A phenylalanine on one strand of the target, a putative small protein, sits among the mostly hydrophobic side chains that face the binder, an antibody Fv.

Target: MDINRNLSKEPESLFYYQPGDLVILKHAELNSPIMLVQEKVTRQFKQGGKICDMFKGMKCIWFDKNNVLQEAIFSTKDLQLYK

Starting Fv: VH: QVQLPESGPRLVKPSETLSLTCSVSGESISNSKFLYTWIRQHPGKGLEWIGNIYYSGSTNYSPSLKTRLTISIDTSKNQFYLRLNSATAADTAVYYCARAFSQKLRRGSTIYIVGVWGQGTTVTVSS VL: DIVMTQSPLSLPVTPGEPASISCRSSQSLRLSPSLNNLDWYLQKPGQSPQLLIYLAFIRVSGVPDRFSGSGSGTYFTLKISRVEAEDVGVYYCMQGAQYPWTFGQGTKVEIK

Predicted structure:
């Protein structure tokens, strides 16, 4: 749980997936591909004269039927581990 | 859509150098997550990985071909190349260029997935 | 080098029946608890190979669900629940777990 902490305050989760984790979208009715977590995505911004990090999501990848690498960024709330 | 057409002479005489070009279209080859790769298929046999190259010029070669093999890249032309010296009849094959995805894992291992293949070009080594 | 051994090498099938192809590696292909760098390719007649399943079990998007991959460590299986005419070709397993990358010998699937 704690090994994946964000460097800045996160509104909803203290857990981040790791590079190499396999994940799907939580709601299976969305017909989710099985995705490989590539990296955590953050953006810097200024607040009160200091630089802060804002978590944007987990970048995940998969391959489509044309052997094309696909990628998208998802919030950790929308993901679950695929076992 | 990424395409990887192969080009070069289809006939090579024994002892000469086999030289092929892969012209990447639909994306820039200046991308750290991909390896540009040569794979061949000998008549009546399976697939053999030859080697690959990052856009930085860093290479990995099959040990069985390493002493005769050079893979190079020209990012300004969006091309990568195969040179195999001292060709023999055993080098007769269909040659594919391909693009492999690479991703480092947390513990230092890397996964590799060959996702995009060219159409292949037949090279015959014969007098 | 990791030796990849496929079985069978020739697989004649009747349309609508299941097919199963195994791939054994001389060393473990596991890179993490859930990841095995074992991929499956189909080479249809006259075409270049195409990625079908990656990381042992993940279908490329759009690959029919009659294809399934399973296994871990040193033994892997590709199954086709009901073979169709478009499934003919040569199936290869490949390991990308260590250099040099190596392929199985191929399994030719054909309609009998």
């Amino acid at each position: 749980m704690d090994i994946n902490r964000n460097l800045s305050k996160e509104p909803e989760s203290l857990f981040y997936y790791q590079p190499g984790d396999l994940v799907i979208l939580k709601h299976a009715e969305l017909n989710s591909p099985i995705m490989l977590v590539q990296e955590k995505v953050t953006r810097q911004f200024k607040q009160g004269g200091k630089i802060c990090d804002m978590f944007k999501g987990m970048k995940c990848i998969w391959f489509d039927k044309n052997n094309v690498l696909q990628e998208a960024i998802f919030s950790t709330k929308d993901l679950q581990l695929y076992k | 859509q990424v395409q990887l057409p192969e080009s070069g002479p289809r006939l090579v005489k024994p002892s000469e150098t086999l030289s092929l070009t892969c012209s990447v279209s639909g994306e820039s080859i200046s991308n750290s997550k991909f390896l540009y790769t040569w794979i061949r298929q000998h008549p009546g046999k399976g697939l053999e990985w030859i080697g690959n190259i990052y856009y930085s010029g860093s290479t990995n070669y099959s040990p069985s071909l390493k002493t005769r093999l050079t893979i190079s890249i020209d990012t300004s032309k969006n091309q990568f190349y195969l040179r195999l010296n001292s060709a023999t009849a055993a080098d007769t094959a269909v040659y594919y260029c391909a693009r492999a995805f690479s991703q480092k894992l947390r513990r230092g291992s890397t996964i590799y997935i060959v996702g995009v293949w060219g159409q292949g070009t037949t090279v015959t080594v014969s007098s | 080098d990791i030796v990849m051994t496929q079985s069978p090498l020739s697989l004649p099938v009747t349309p609508g029946e299941p097919a199963s192809i195994s791939c054994r590696s001389s060393q473990s292909l596991r890179l993490s608890p859930s990841l095995n760098n074992l991929d499956w390719y189909l080479q249809k007649p006259g075409q270049s190979p195409q990625l079908l399943i990656y990381l042992a079990f993940i279908r490329v998007s759009g690959v029919p669900d009659r294809f399934s991959g399973s296994g871990s460590g040193t033994y892997f299986t590709l199954k086709i629940s009901r073979v169709e005419a478009e499934d003919v070709g040569v199936y290869y397993c490949m390991q990308g777990a260590q250099y040099p990358w190596t392929f199985g010998q191929g399994t030719k699937v054909e309609i009998k």

That phenylalanine is target F63, and both antibody chains meet it. Numbering runs sequentially along each chain. All structures and binding effects here come from computation, not measurement. Each mutant is built on the best design so far, the incumbent, and compared with it.

## Heavy-chain I113→Y

Against the incumbent, heavy-chain I113→Y is predicted to give a poorer binder. The CDR-H3 isoleucine rests against target F63, whereas the tyrosine mutant cannot be placed reliably on the target. A large phenolic ring may not fit where the compact aliphatic group does.

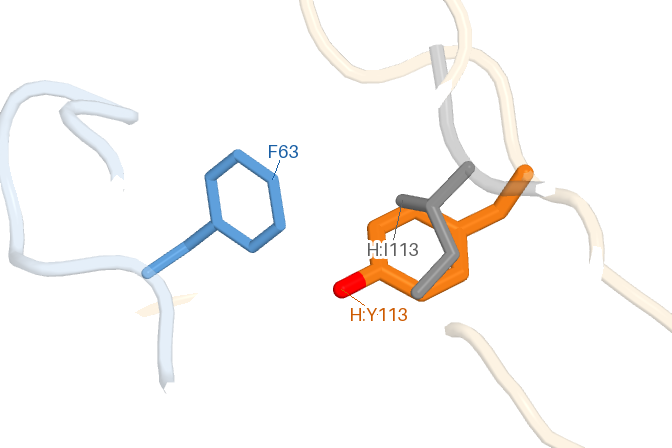
Heavy-chain I113→Y beside target F63, with the old side chain gray, the new one orange and target residues blue. Each close-up shows one of several predicted models, with close polar atoms joined by dashes; only those that persist from model to model count as bonds in the text.

## Heavy-chain K104→A

Heavy-chain K104→A is likely neutral for binding. Lysine and alanine both only graze target P19, suggesting that the long, charged side chain adds little at this CDR-H3 position.

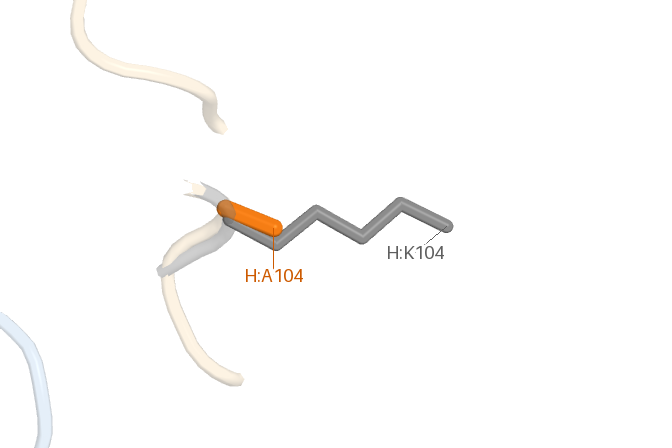
Heavy-chain K104→A, with no target residue near enough to draw.

## Heavy-chain S102→V

For heavy-chain S102→V, the computed call on binding is neutral. Neither side chain at this CDR-H3 position keeps a lasting contact with the target, so the added hydrophobic surface apparently has nothing to cover.

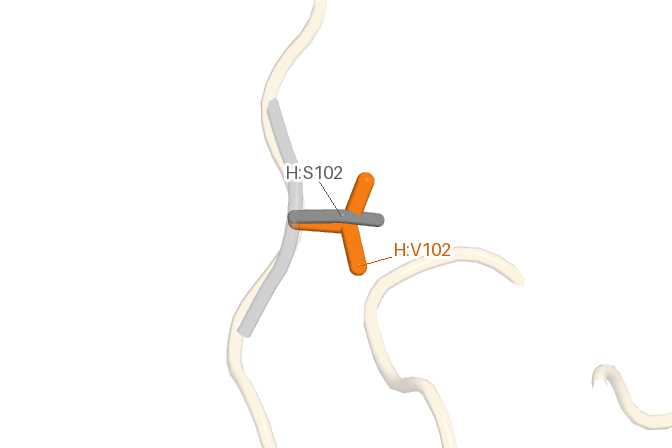
Heavy-chain S102→V, with no target residue in range.

## Heavy-chain F101→G

Heavy-chain F101→G presumably makes the binder inferior to the incumbent. The CDR-H3 ring lies across target I61, F63 and L69, and with glycine the model finds no convincing binding arrangement. Removing the ring probably leaves this hydrophobic patch uncovered and may also loosen the loop.

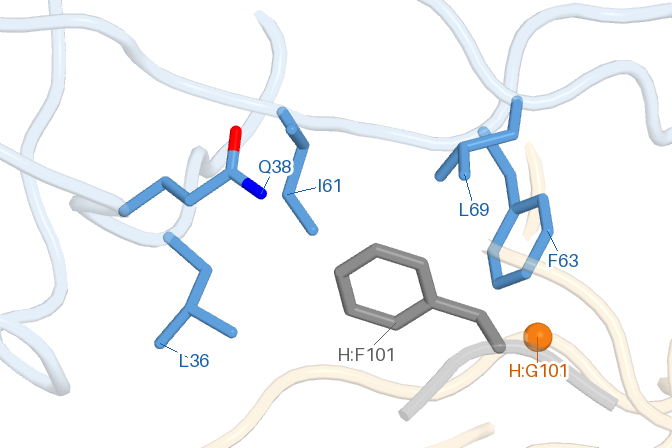
Heavy-chain F101→G with target L36, Q38, I61, F63 and L69.

## Heavy-chain F101→N

Heavy-chain F101→N is predicted to leave the Fv a poorer binder. Asparagine reaches target F63 but misses I61 and L69. In CDR-H1, heavy-chain K33 and F34 also lose target L69, and the K33 salt bridge to target E71 breaks. Together with the glycine result, this suggests that the large nonpolar ring helps seat the neighboring loop too.

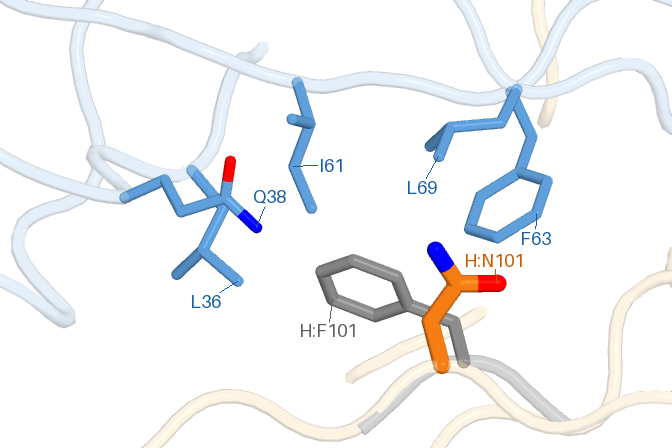
Heavy-chain F101→N with target L36, Q38, I61, F63 and L69.

## Light-chain Y54→V

Light-chain Y54→V is likely detrimental to binding. This framework tyrosine leans on target F63 and hydrogen-bonds to its backbone, while valine, shorter and lacking a hydroxyl, seems unable to do either. Heavy-chain Q103 also loses its hydrogen bond to the target V37 backbone, and light-chain L35 leaves target G20.

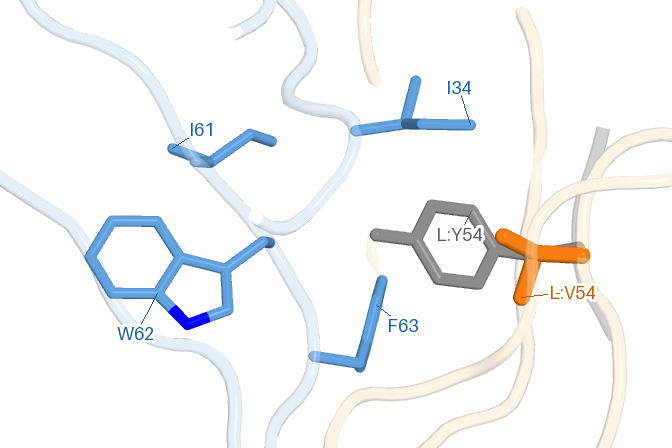
Light-chain Y54→V with target I34, I61, W62 and F63.

## Light-chain V60→Y

The computed verdict on light-chain V60→Y is neutral. In CDR-L2, valine touches target F63, D64 and K65, while tyrosine touches F63 and N67. Light-chain S61 gains hydrogen bonds to target K65 and N67, and heavy-chain Q103 switches its bond from target V37 to Q38. However, heavy-chain I113 loses target F63 and light-chain I58 loses target L22, so gains and losses may cancel.

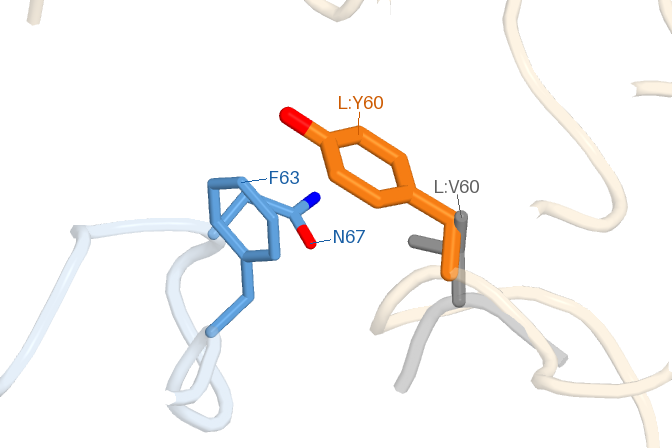
Light-chain V60→Y with target F63 and N67, the old binder laid onto the new pose.

## Heavy-chain R106→H

Heavy-chain R106→H presumably leaves binding on par with the incumbent. The CDR-H3 arginine only brushes target Q18 and P19. Histidine lies against Q18 and hydrogen-bonds to it, and its backbone bonds to that of P19, but heavy-chain I111 comes away from target L36. Polar bonds at a loop edge compete with water, which may limit their value.

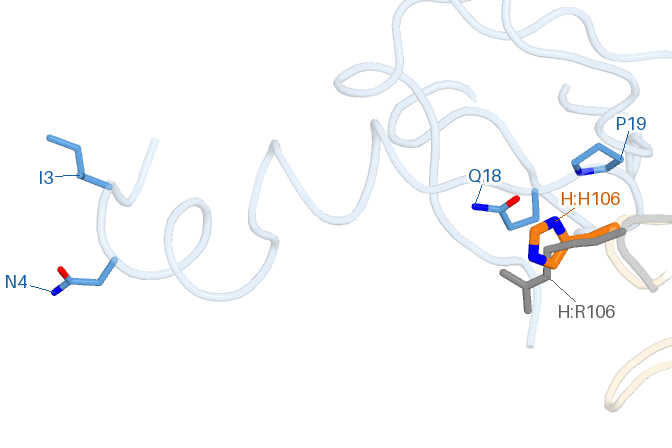
Heavy-chain R106→H with target I3, N4, Q18 and P19.

## Heavy-chain R106→T

Heavy-chain R106→T is predicted to leave binding essentially unchanged. Threonine skims target Q18 and P19 just as arginine does. With three quite different side chains faring alike, neither length nor charge seems important here.

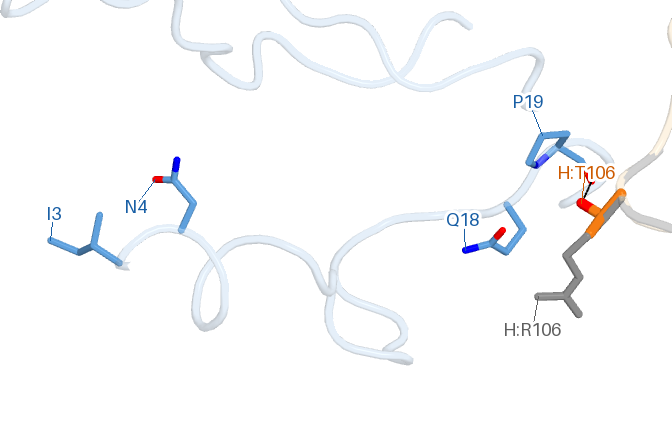
Heavy-chain R106→T with target I3, N4, Q18 and P19.

## Light-chain V60→A

Relative to the incumbent, light-chain V60→A is likely neutral. Alanine gives up the valine's contacts with target F63, D64 and K65. Light-chain S61 gains a hydrogen bond to the target K65 backbone but loses its packing against D64, while heavy-chain Q103 and I113 lose target V37 and F63, respectively. The contacts do not explain why these losses are tolerated, but position 60 evidently accepts both smaller and larger residues.

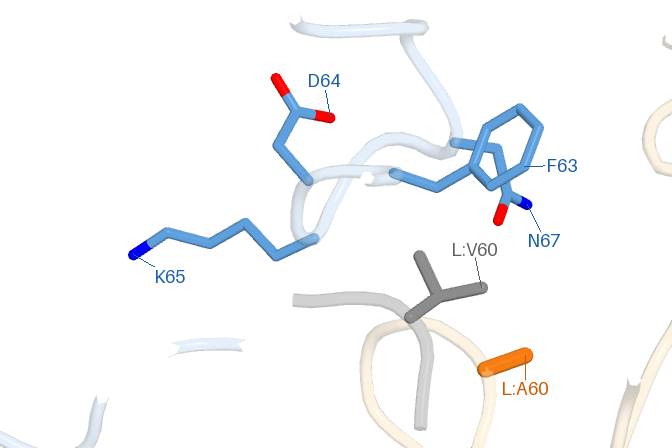
Light-chain V60→A with target F63, D64, K65 and N67.

## Heavy-chain Q103→M

For heavy-chain Q103→M, the computed call is strongly favorable, and this mutant becomes the incumbent. The CDR-H3 glutamine lies against target L36 and Q38 and hydrogen-bonds to the V37 backbone. Methionine gives up that bond, keeps L36 and Q38, and reaches P19. Heavy-chain F101 shifts from target F63 to Q38, and heavy-chain V116 picks up target V68. A flexible nonpolar side chain probably suits the surface around L36 better than an amide, which is costly to strip of water.

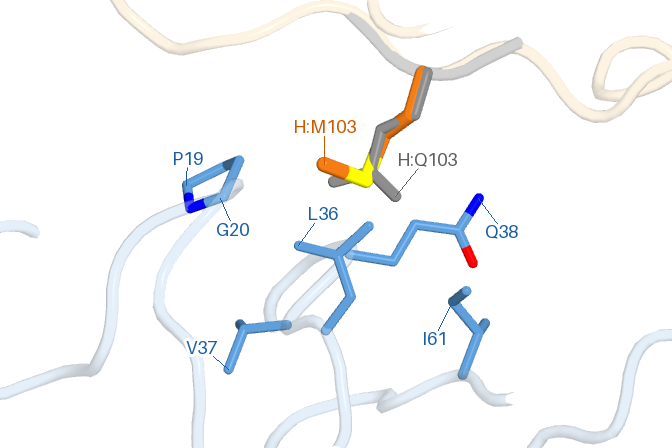
Heavy-chain Q103→M with target P19, G20, L36, V37, Q38 and I61.

## Heavy-chain K104→F

Heavy-chain K104→F presumably makes the binder inferior to the incumbent, which now carries M103. Like lysine, phenylalanine only grazes target P19, so the contacts offer no explanation. Since alanine is tolerated in the starting design, ring bulk is a likelier cause than lost charge, though the backgrounds differ.

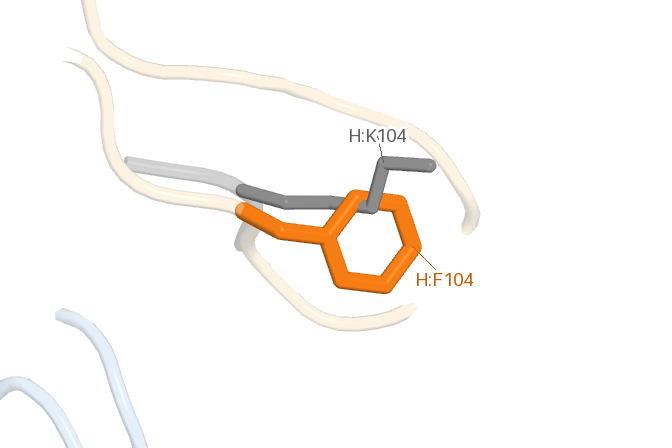
Heavy-chain K104→F, with no target residue close enough to show.

## Light-chain L55→R

Light-chain L55→R is predicted to give a far poorer binder. In the incumbent, this CDR-L2 leucine meets target L36, whereas arginine finds no stable partner. Light-chain L35 also loses target L22, light-chain L51 loses target F63, and heavy-chain V116 loses target V68. A long, charged group facing a hydrophobic strand plausibly unsettles the packing well beyond its own position.

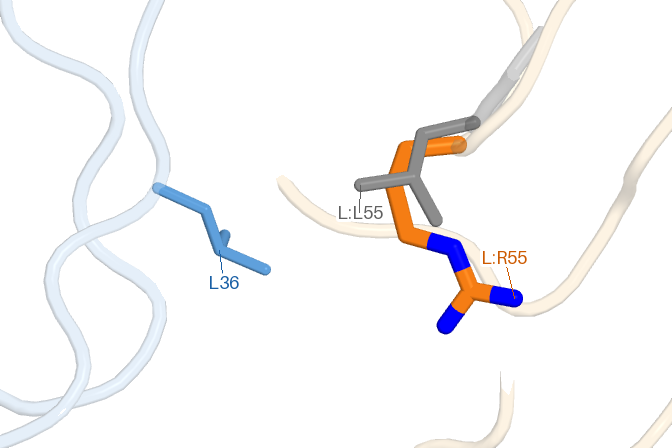
Light-chain L55→R beside target L36.

## Heavy-chain L105→A

Heavy-chain L105→A is likely detrimental to binding, although both side chains have only marginal contact with target P19 and G20. Heavy-chain R106 gains a backbone hydrogen bond with target P19 and a salt bridge to target D21. Meanwhile, heavy-chain F101 loses target Q38, heavy-chain V116 loses target V68, and light-chain L51 loses target F63. The leucine may support a CDR-H3 shape whose packing is worth more than the new polar bonds.

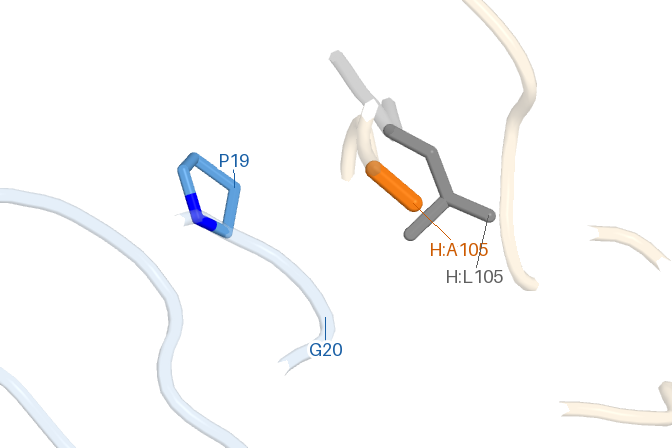
Heavy-chain L105→A with target P19 and G20.

## Light-chain S34→R

The computed verdict on light-chain S34→R is favorable, and the change is kept. The CDR-L1 serine has no persistent target contact, but arginine hydrogen-bonds to the backbone of target Y82, near the C-terminus. Its reach probably adds an anchor at the rim that outweighs the lost contact between light-chain I58 and target L22.

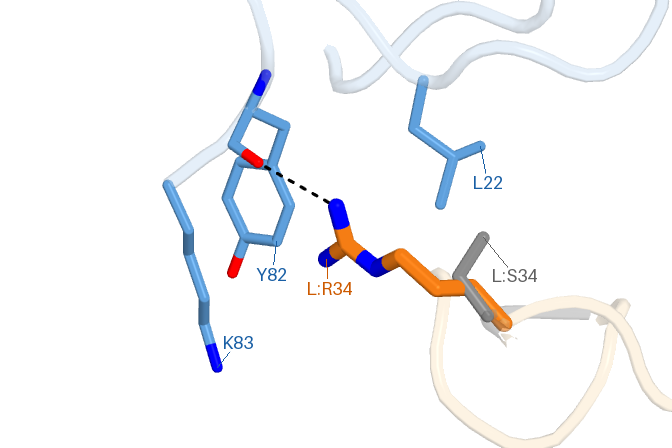
Light-chain S34→R with target L22, Y82 and K83.

## The resulting design

The best design carries heavy-chain Q103→M / light-chain S34→R. It is predicted to bind far better than the starting Fv, with moderate confidence in the modelled interface.

Final Fv: VH: QVQLPESGPRLVKPSETLSLTCSVSGESISNSKFLYTWIRQHPGKGLEWIGNIYYSGSTNYSPSLKTRLTISIDTSKNQFYLRLNSATAADTAVYYCARAFSMKLRRGSTIYIVGVWGQGTTVTVSS VL: DIVMTQSPLSLPVTPGEPASISCRSSQSLRLSPRLNNLDWYLQKPGQSPQLLIYLAFIRVSGVPDRFSGSGSGTYFTLKISRVEAEDVGVYYCMQGAQYPWTFGQGTKVEIK

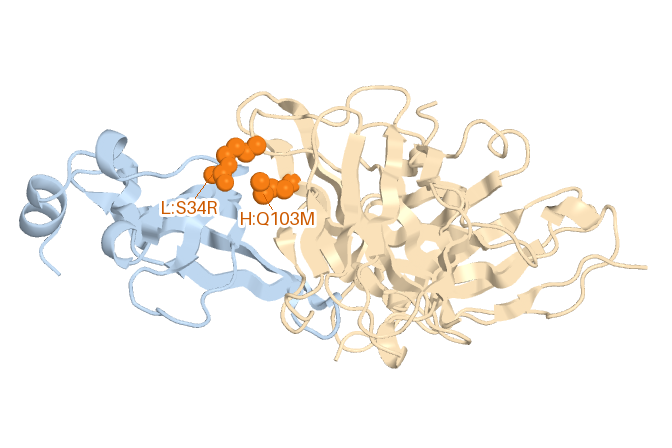
The final complex, with the target pale blue, the binder pale orange and side chains that differ from the start as orange spheres.

## What the target wants

The predictions favor nonpolar coverage of the strands bearing target L36, I61, F63 and L69. On the heavy chain, that means a large hydrophobic ring at 101, a flexible methionine at 103 and a compact aliphatic residue at 113. On the light chain, it means tyrosine at 54 against target F63 and leucine at 55 against target L36. At the rim, light-chain 34 benefits from a long hydrogen-bond donor that reaches the target Y82 backbone.

Heavy-chain 102 and 106 and light-chain 60 tolerate the substitutions tried, without predicted gain. The models argue against shrinking heavy-chain F101, heavy-chain L105 or light-chain Y54, against aromatic bulk at heavy-chain 104 or 113, and above all against arginine at light-chain 55, where its charge faces a hydrophobic surface.